# Mutating an antibody Fv against E. coli L-rhamnose mutarotase

The starting design was an antibody Fv that sat against strands and loops of Escherichia coli L-rhamnose mutarotase, mainly through its three VH CDRs.

Target: MIRKAFVMQVNPDAHEEYQRRHNPIWPELEAVLKSHGAHNYAIYLDKARNLLFAMVEIESEERWNAVASTDVCQRWWKYMTDVMPANPDNSPVSSELQEVFYLP

Starting design: VH: EVQLVESGGGLVQPGRSLRLSCTASGFIVNMYFMDWVRQAPGKGLEWVAEIKNILELGHTEYAESVKGRFTISRDDSKSIVYLQMNSLRTEDTALYYCTRGFKLKLIGYTLYGIDVWGKGTTVTVSS VL: DIQMTQSPSSVSASVGDRVTITCRASQSIDTALNWYQQKPGKAPKLLIYKASKLNSGVPSRFSGSGSGTDFTLTISSLQPEDFASYFCQQGYDYPLTFGGGTKVEME

In silico complex, binder last:
Amino acid sequence: MIRKAFVMQVNPDAHEEYQRRHNPIWPELEAVLKSHGAHNYAIYLDKARNLLFAMVEIESEERWNAVASTDVCQRWWKYMTDVMPANPDNSPVSSELQEVFYLP
Amino acid sequence: EVQLVESGGGLVQPGRSLRLSCTASGFIVNMYFMDWVRQAPGKGLEWVAEIKNILELGHTEYAESVKGRFTISRDDSKSIVYLQMNSLRTEDTALYYCTRGFKLKLIGYTLYGIDVWGKGTTVTVSS
Amino acid sequence: DIQMTQSPSSVSASVGDRVTITCRASQSIDTALNWYQQKPGKAPKLLIYKASKLNSGVPSRFSGSGSGTDFTLTISSLQPEDFASYFCQQGYDYPLTFGGGTKVEME
Repeated sequence: MIRKAFVMQVNPDAHEEYQRRHNPIWPELEAVLKSHGAHNYAIYLDKARNLLFAMVEIESEERWNAVASTDVCQRWWKYMTDVMPANPDNSPVSSELQEVFYLP
Repeated sequence: EVQLVESGGGLVQPGRSLRLSCTASGFIVNMYFMDWVRQAPGKGLEWVAEIKNILELGHTEYAESVKGRFTISRDDSKSIVYLQMNSLRTEDTALYYCTRGFKLKLIGYTLYGIDVWGKGTTVTVSS
Repeated sequence: DIQMTQSPSSVSASVGDRVTITCRASQSIDTALNWYQQKPGKAPKLLIYKASKLNSGVPSRFSGSGSGTDFTLTISSLQPEDFASYFCQQGYDYPLTFGGGTKVEME
């Protein structure tokens, strides 16, 4: 398993809506994530700074990167653009974090 | 609405300094790379400088033509990006655009680009 | 530095014409190429990213193609609002560099 961590933003007035949309996420999106080898995917909100900290375990970089090409992921990204900053392809603006400690 | 508004341009003599400011509104700037791009009169576009986001420690990149003379900086609490231009030369005469960068992580490389442009501020360096 | 060679430098065309603009990189940049449109007196706007992907709100008459070193922007049927300058930009490595631009003007 490969561990990934990254940080995103949520719009200041969209905290509750962001959470609502993820509880639950679309069943099709859940299925795509799981079928592409994603596990233990969690997102934490820093309300004061409007930051979202995400962690996920993936089986491979190739399968993880392939999620972006799926129709359901592209529809999900477009759906989320009104609650968070996005790139031209609608993917969330994000930065990868360095792992500095892990206890299995 | 996302907007970038530049200010601080003007007419200056060679060897002098100017500081450009870029005020960002309609988005939270702290996660974005921010750039300056210039366009000399009747000419094409030239990338000048970039400052990365706070998670990349605000690291900077510069075009060789300005390295050592120009300094890009940011004050995310005010949503302002600066370009300090020292030792100005006549070839620095241009319309200077503040820009918002994007990056897409791809397999084996990252694509850097610009998705928002300001209207620009004119710098004229002339005797 | 990666040099971007753009041609032609200008095109005289009429409404309804098909316009093709090319851009060549001095080394392979995969699909790390963006296209910008600049109307007279205005700031540039992102038109195409990742060689072929249309930015939001860009009409379908615009298309981009290519990978590696050779890239093409095509306007399938020129409209009055398309008279502008067009620039390619490689986003593969620093320094970021632009092509010299192509001015599309009314015949």

Numbering is sequential along each chain. Binder residues are labelled VH or VL, and unlabelled residues are the target's.

In CDR-H1, VH Ile28, VH Asn30 and VH Met31 gathered around target Gln9, while VH Tyr32 lay against Pro85 and Val93. In CDR-H2, VH Asn53 hydrogen-bonded to Ser95 and VH Leu55 touched Val7 and Ser95. VH Phe102 and VH Leu104 of CDR-H3 joined VL Tyr49 around the Asn87–Asp89 loop, and VH Lys105 formed a salt bridge with Glu96.

All structures and binding outcomes here were computational estimates, not measurements. Each round was compared with the reference, the best design up to that point.

## Round 1: VH Phe33Asp

VH Phe33Asp, in CDR-H1, was predicted to be neutral. Neither the aromatic ring nor the carboxylate made a lasting target contact. Elsewhere, VH Leu104 lost Asp89 and the VH Lys105 salt bridge disappeared, at no evident cost. The starting design remained the reference.

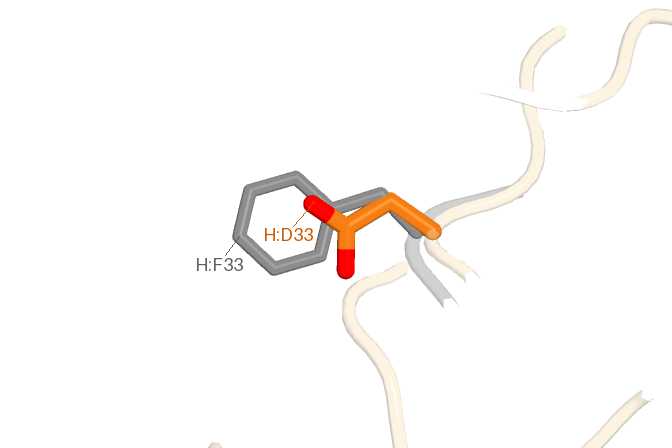
VH Phe33Asp, with no target residue near enough to draw; close-ups show old side chains in gray, new ones in orange and target residues in blue. Dashes in these pictures mark polar contacts in a single prediction; the text goes by what most predictions agree on, which may be fewer bonds.

## Round 2: VH Leu104Thr and VH Ile107Asn

With VH Leu104Thr and VH Ile107Asn in CDR-H3, predicted binding was about the same. Threonine kept leucine's contacts with Asn87 and Asp89, suggesting that this polar patch did not need a large hydrophobe. The asparagine gave up isoleucine's contact with Asn65. Neither mutation was kept.

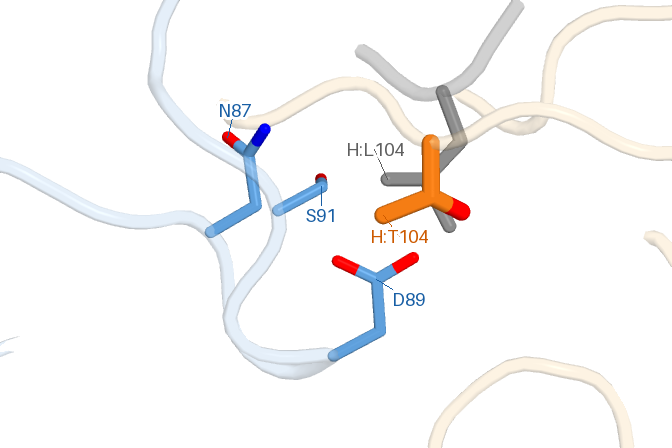
VH Leu104Thr beside target Asn87, Asp89 and Ser91.

## Round 3: VH Ile28Thr, VH Lys105Ser and VL Tyr49Trp

Together, VH Ile28Thr, VH Lys105Ser and VL Tyr49Trp were predicted to diminish binding sharply and were dropped. They shrank a side chain touching Gln9, removed the charge paired with Glu96, and enlarged the ring against Pro88 and Asp89. The variant could not be placed reliably on the target, so there were no new contacts to explain the loss.

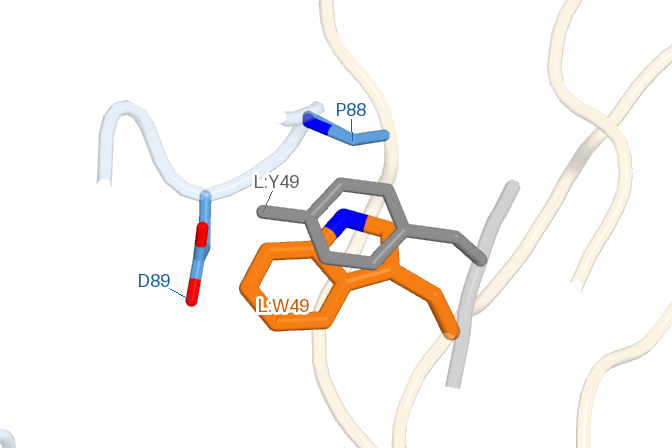
VL Tyr49Trp with target Pro88 and Asp89.

## Round 4: VH Ile54Gln and VL Thr31Ile

The variant carrying VH Ile54Gln in CDR-H2 and VL Thr31Ile in CDR-L1 was expected to be a much stronger binder, and it became the reference. The contacts did not explain this. Neither position engaged the target consistently before or after, and VH Asn30 even lost its hydrogen bond to Gln9.

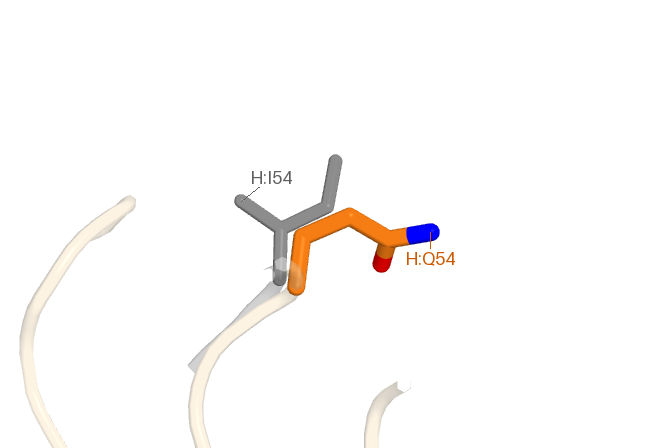
VH Ile54Gln, with no target residue within drawing range.

## Round 5: VH Phe33Asp, VH Ile107Pro and VL Asp30Asn

Adding VH Phe33Asp, VH Ile107Pro and VL Asp30Asn was predicted to boost binding, and all three were carried forward. None of these CDR positions held a steady contact in either design, but other residues rearranged. VH Gln54 now lay against Gln9 and hydrogen-bonded to it, while VH Ile28 left Gln9 and VH Met31 traded Val7 and Met8 for Pro85.

Glutamine amides pair well because each can donate and accept hydrogen bonds. The benefit may therefore have been indirect, though no single mutation could be credited.

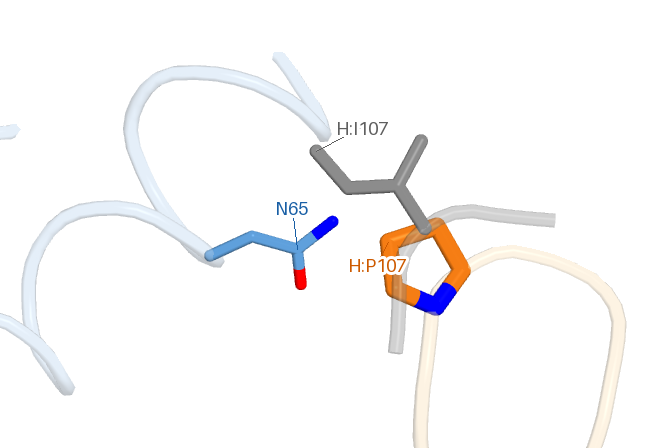
VH Ile107Pro near target Asn65.

## Round 6: VH Lys105His

VH Lys105His left predicted binding essentially unchanged and was not kept. The lysine by now only grazed Glu96, whereas histidine hydrogen-bonded to the Ser94 backbone. A new hydrogen bond often just replaces one made to water, which may be why it brought no advantage.

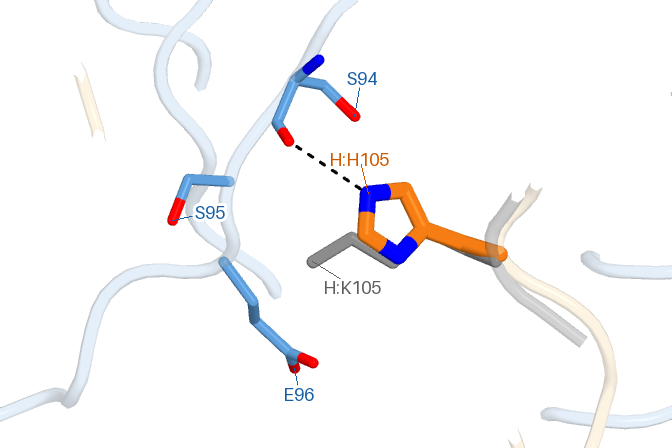
VH Lys105His alongside target Ser94, Ser95 and Glu96.

## Round 7: VH Gln54Leu and VH Phe102Met

Predicted binding was far weaker with VH Gln54Leu and VH Phe102Met, so the reference stood. Leucine, lacking an amide, lost both the hydrogen bond and the packing with Gln9. Methionine still touched Pro88, though without the flat aromatic face that suits a proline ring. The Fv shifted, losing the VH Met31 backbone bond to Gln9 and the CDR-H1 contacts with Pro85. Either mutation could have been responsible.

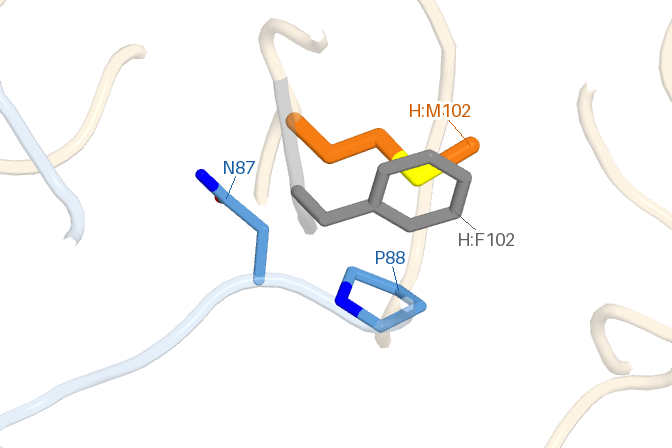
VH Phe102Met next to target Asn87 and Pro88.

## Round 8: VL Tyr49Phe

The framework mutation VL Tyr49Phe was predicted to be neutral. Phenylalanine rested against Pro88 and Asp89 as tyrosine had, which suggested that the ring supplied the contact and the hydroxyl was dispensable. The reference retained tyrosine.

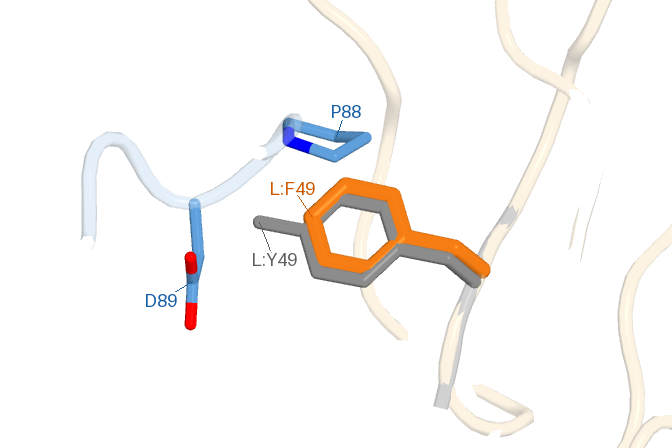
VL Tyr49Phe beside target Pro88 and Asp89.

## Round 9: VH Ile28Thr, VH Lys105His and VH Ile114Met

A design with VH Ile28Thr, VH Lys105His and VH Ile114Met was expected to bind about as well as the reference and was set aside. The smaller threonine only brushed Pro12, where isoleucine had packed. Histidine again reached the Ser94 backbone, and VH position 114 in CDR-H3 stayed out of regular contact. Tolerance of threonine here hinted that it had not caused the round 3 result alone.

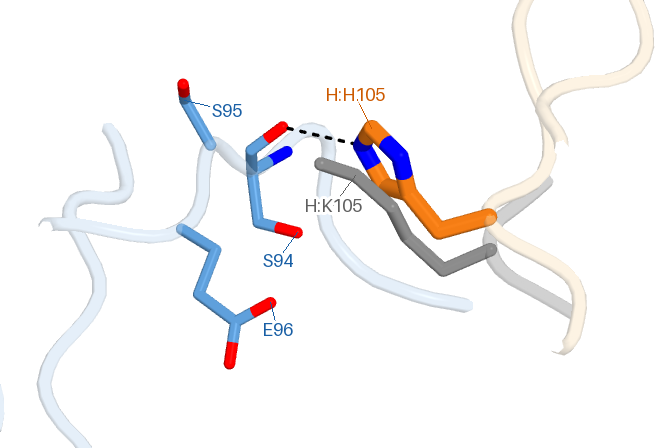
VH Lys105His with target Ser94, Ser95 and Glu96.

## Round 10: VH Met31Phe, VH Tyr32Met and VH Gln54His

The combination of VH Met31Phe, VH Tyr32Met and VH Gln54His was predicted to be deleterious and was discarded. Phenylalanine preserved the old contacts with Gln9 and Pro85 and added Val10. Histidine still hydrogen-bonded to Gln9 and also reached Leu51. VH Met32, however, touched Val93 instead of Pro85. Losing tyrosine's ring against that proline was one plausible cost, as was a poorer fit of two rigid rings around Gln9.

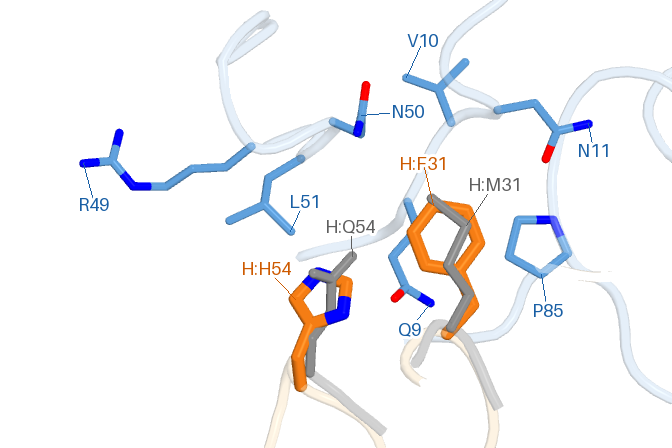
VH Met31Phe and VH Gln54His among target residues including Gln9, Val10, Leu51 and Pro85.

## Round 11: VH Thr110Ser

On its own, VH Thr110Ser was predicted to be beneficial, and it entered the reference. Neither residue at this CDR-H3 position made a persistent target contact. Removing the branching methyl group might have eased the loop's conformation, but the contacts offered no explanation.

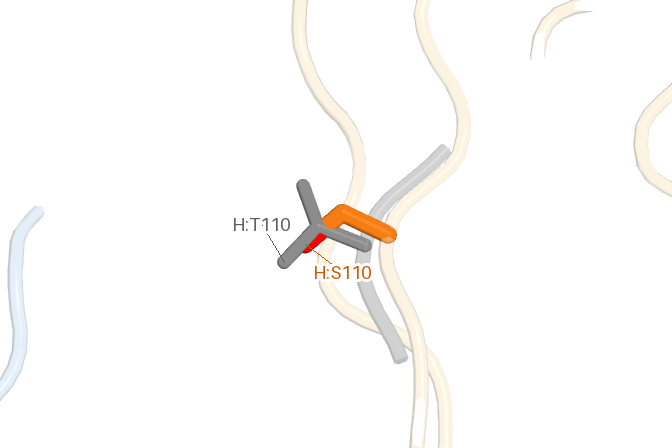
VH Thr110Ser, with no target residue close enough to show.

## Round 12: VH Leu55Ile and VH Pro107Arg

VH Leu55Ile with VH Pro107Arg made little difference to predicted binding, and neither was adopted. Isoleucine held on to the Val7–Gln9 strand and Ser94 but lost leucine's contacts with Val93 and Ser95. Arginine only skimmed Glu62 and Asn65. Gains elsewhere, including VH Tyr32 against Val93, may have compensated.

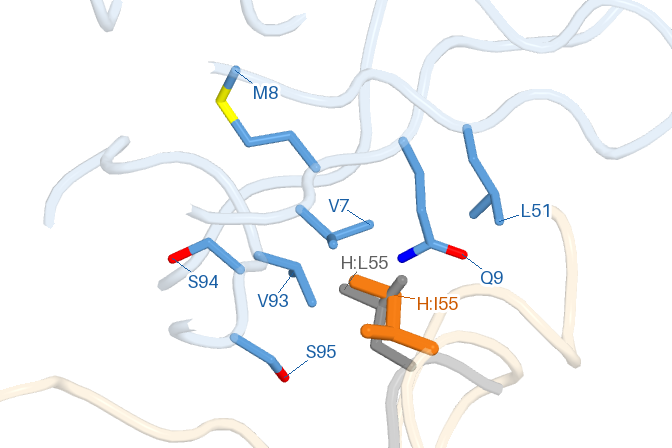
VH Leu55Ile with target Val7–Gln9, Leu51 and Val93–Ser95.

## Round 13: VH Met31Leu, VH Tyr32Met and VH Gln54Tyr

With VH Met31Leu, VH Tyr32Met and VH Gln54Tyr, the Fv was expected to be a much weaker binder, and the reference stayed. VH Leu31 touched Gln9 and Leu51 but lost the backbone hydrogen bond, and both mutated CDR-H1 residues left Pro85. VH Tyr54 lost Gln9 and scarcely reached Leu51. The Fv settled differently, with VH Leu55 off Val7 and Gln9, suggesting that the new shapes fitted this strand poorly.

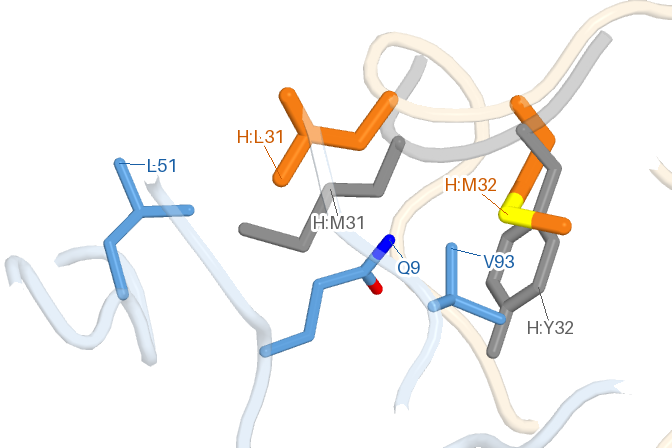
VH Met31Leu and VH Tyr32Met near target Gln9, Leu51 and Val93, with the old binder overlaid on the new pose.

## Round 14: VH Met31Val, VH Gln54Asn and VH Leu104Tyr

VH Met31Val, VH Gln54Asn and VH Leu104Tyr were jointly predicted to diminish binding greatly and were not retained. No dependable bound arrangement emerged. Shortening two side chains that had held Gln9 could have put it out of reach, or tyrosine could have crowded Asn87, where leucine had sat.

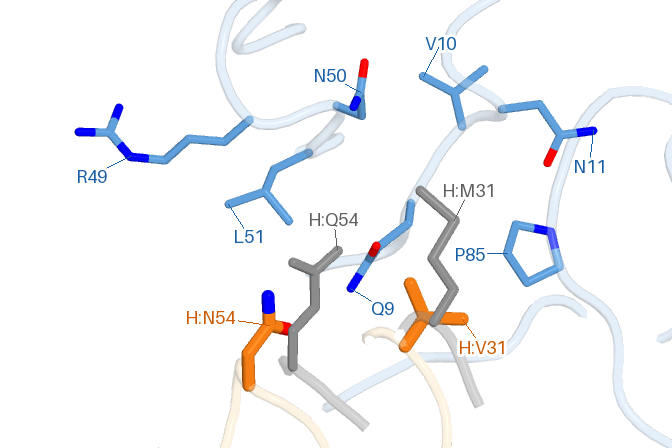
VH Met31Val and VH Gln54Asn with target residues including Gln9, Leu51 and Pro85.

## Round 15: VH Lys103Leu and VH Lys105Arg

The CDR-H3 pair VH Lys103Leu and VH Lys105Arg was predicted to be neutral, leaving the reference in place. VH position 103 bonded to Asn87 through its backbone, which leucine could do as well as lysine. Arginine turned a marginal contact with Glu96 into a salt bridge, but the cost of desolvating the charges may have offset it.

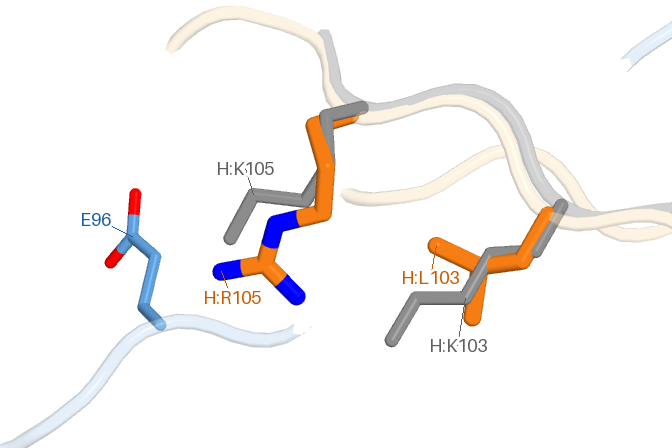
VH Lys103Leu and VH Lys105Arg with target Glu96.

## The best design and what this target wanted

The round 11 design was the best overall, with predicted binding far stronger than at the start and a confidently modelled interface. It carried Phe33Asp, Ile54Gln, Ile107Pro and Thr110Ser in VH, plus Asp30Asn and Thr31Ile in VL.

Final design: VH: EVQLVESGGGLVQPGRSLRLSCTASGFIVNMYDMDWVRQAPGKGLEWVAEIKNQLELGHTEYAESVKGRFTISRDDSKSIVYLQMNSLRTEDTALYYCTRGFKLKLPGYSLYGIDVWGKGTTVTVSS VL: DIQMTQSPSSVSASVGDRVTITCRASQSINIALNWYQQKPGKAPKLLIYKASKLNSGVPSRFSGSGSGTDFTLTISSLQPEDFASYFCQQGYDYPLTFGGGTKVEME

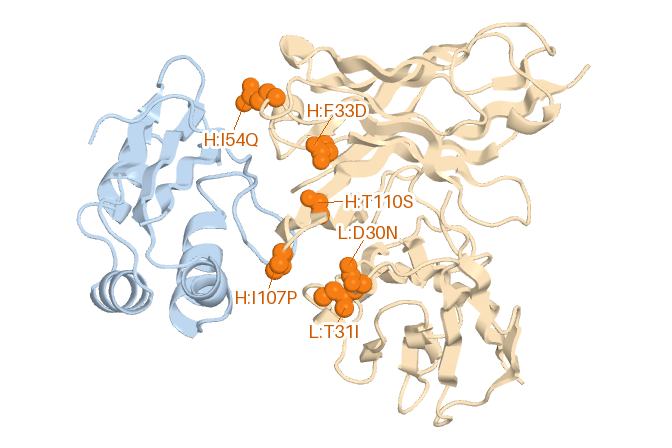
The final complex, with the target in pale blue, the binder in pale orange and side chains that differ from the start as orange spheres.

The predictions favored a close fit around target Gln9. That meant a flexible methionine at VH 31, bonding through its backbone, and a glutamine amide at VH 54, with tyrosine at VH 32 against Pro85. An aliphatic residue at VH 55, either leucine or isoleucine, covered the Val7–Gln9 strand.

At the Asn87–Asp89 loop, the favored design set aromatic rings at VH 102 and VL 49 against Pro88, supported by VH Asp115 and VL Leu46. Tyrosine or phenylalanine served at VL 49. Asn87 was held by the VH 103 backbone and a modest side chain at VH 104.

The predictions disfavored every combination that replaced VH Gln54, as well as those with bulkier rings at VL 49 or VH 104, although none of these changes was tested alone. Extra polar bonds from VH 105 brought no predicted gain. Every improvement came from mutating positions that had no steady target contact at the time, so the predictions favored preserving the contacts around Gln9 and Pro88 while varying the CDR residues around them.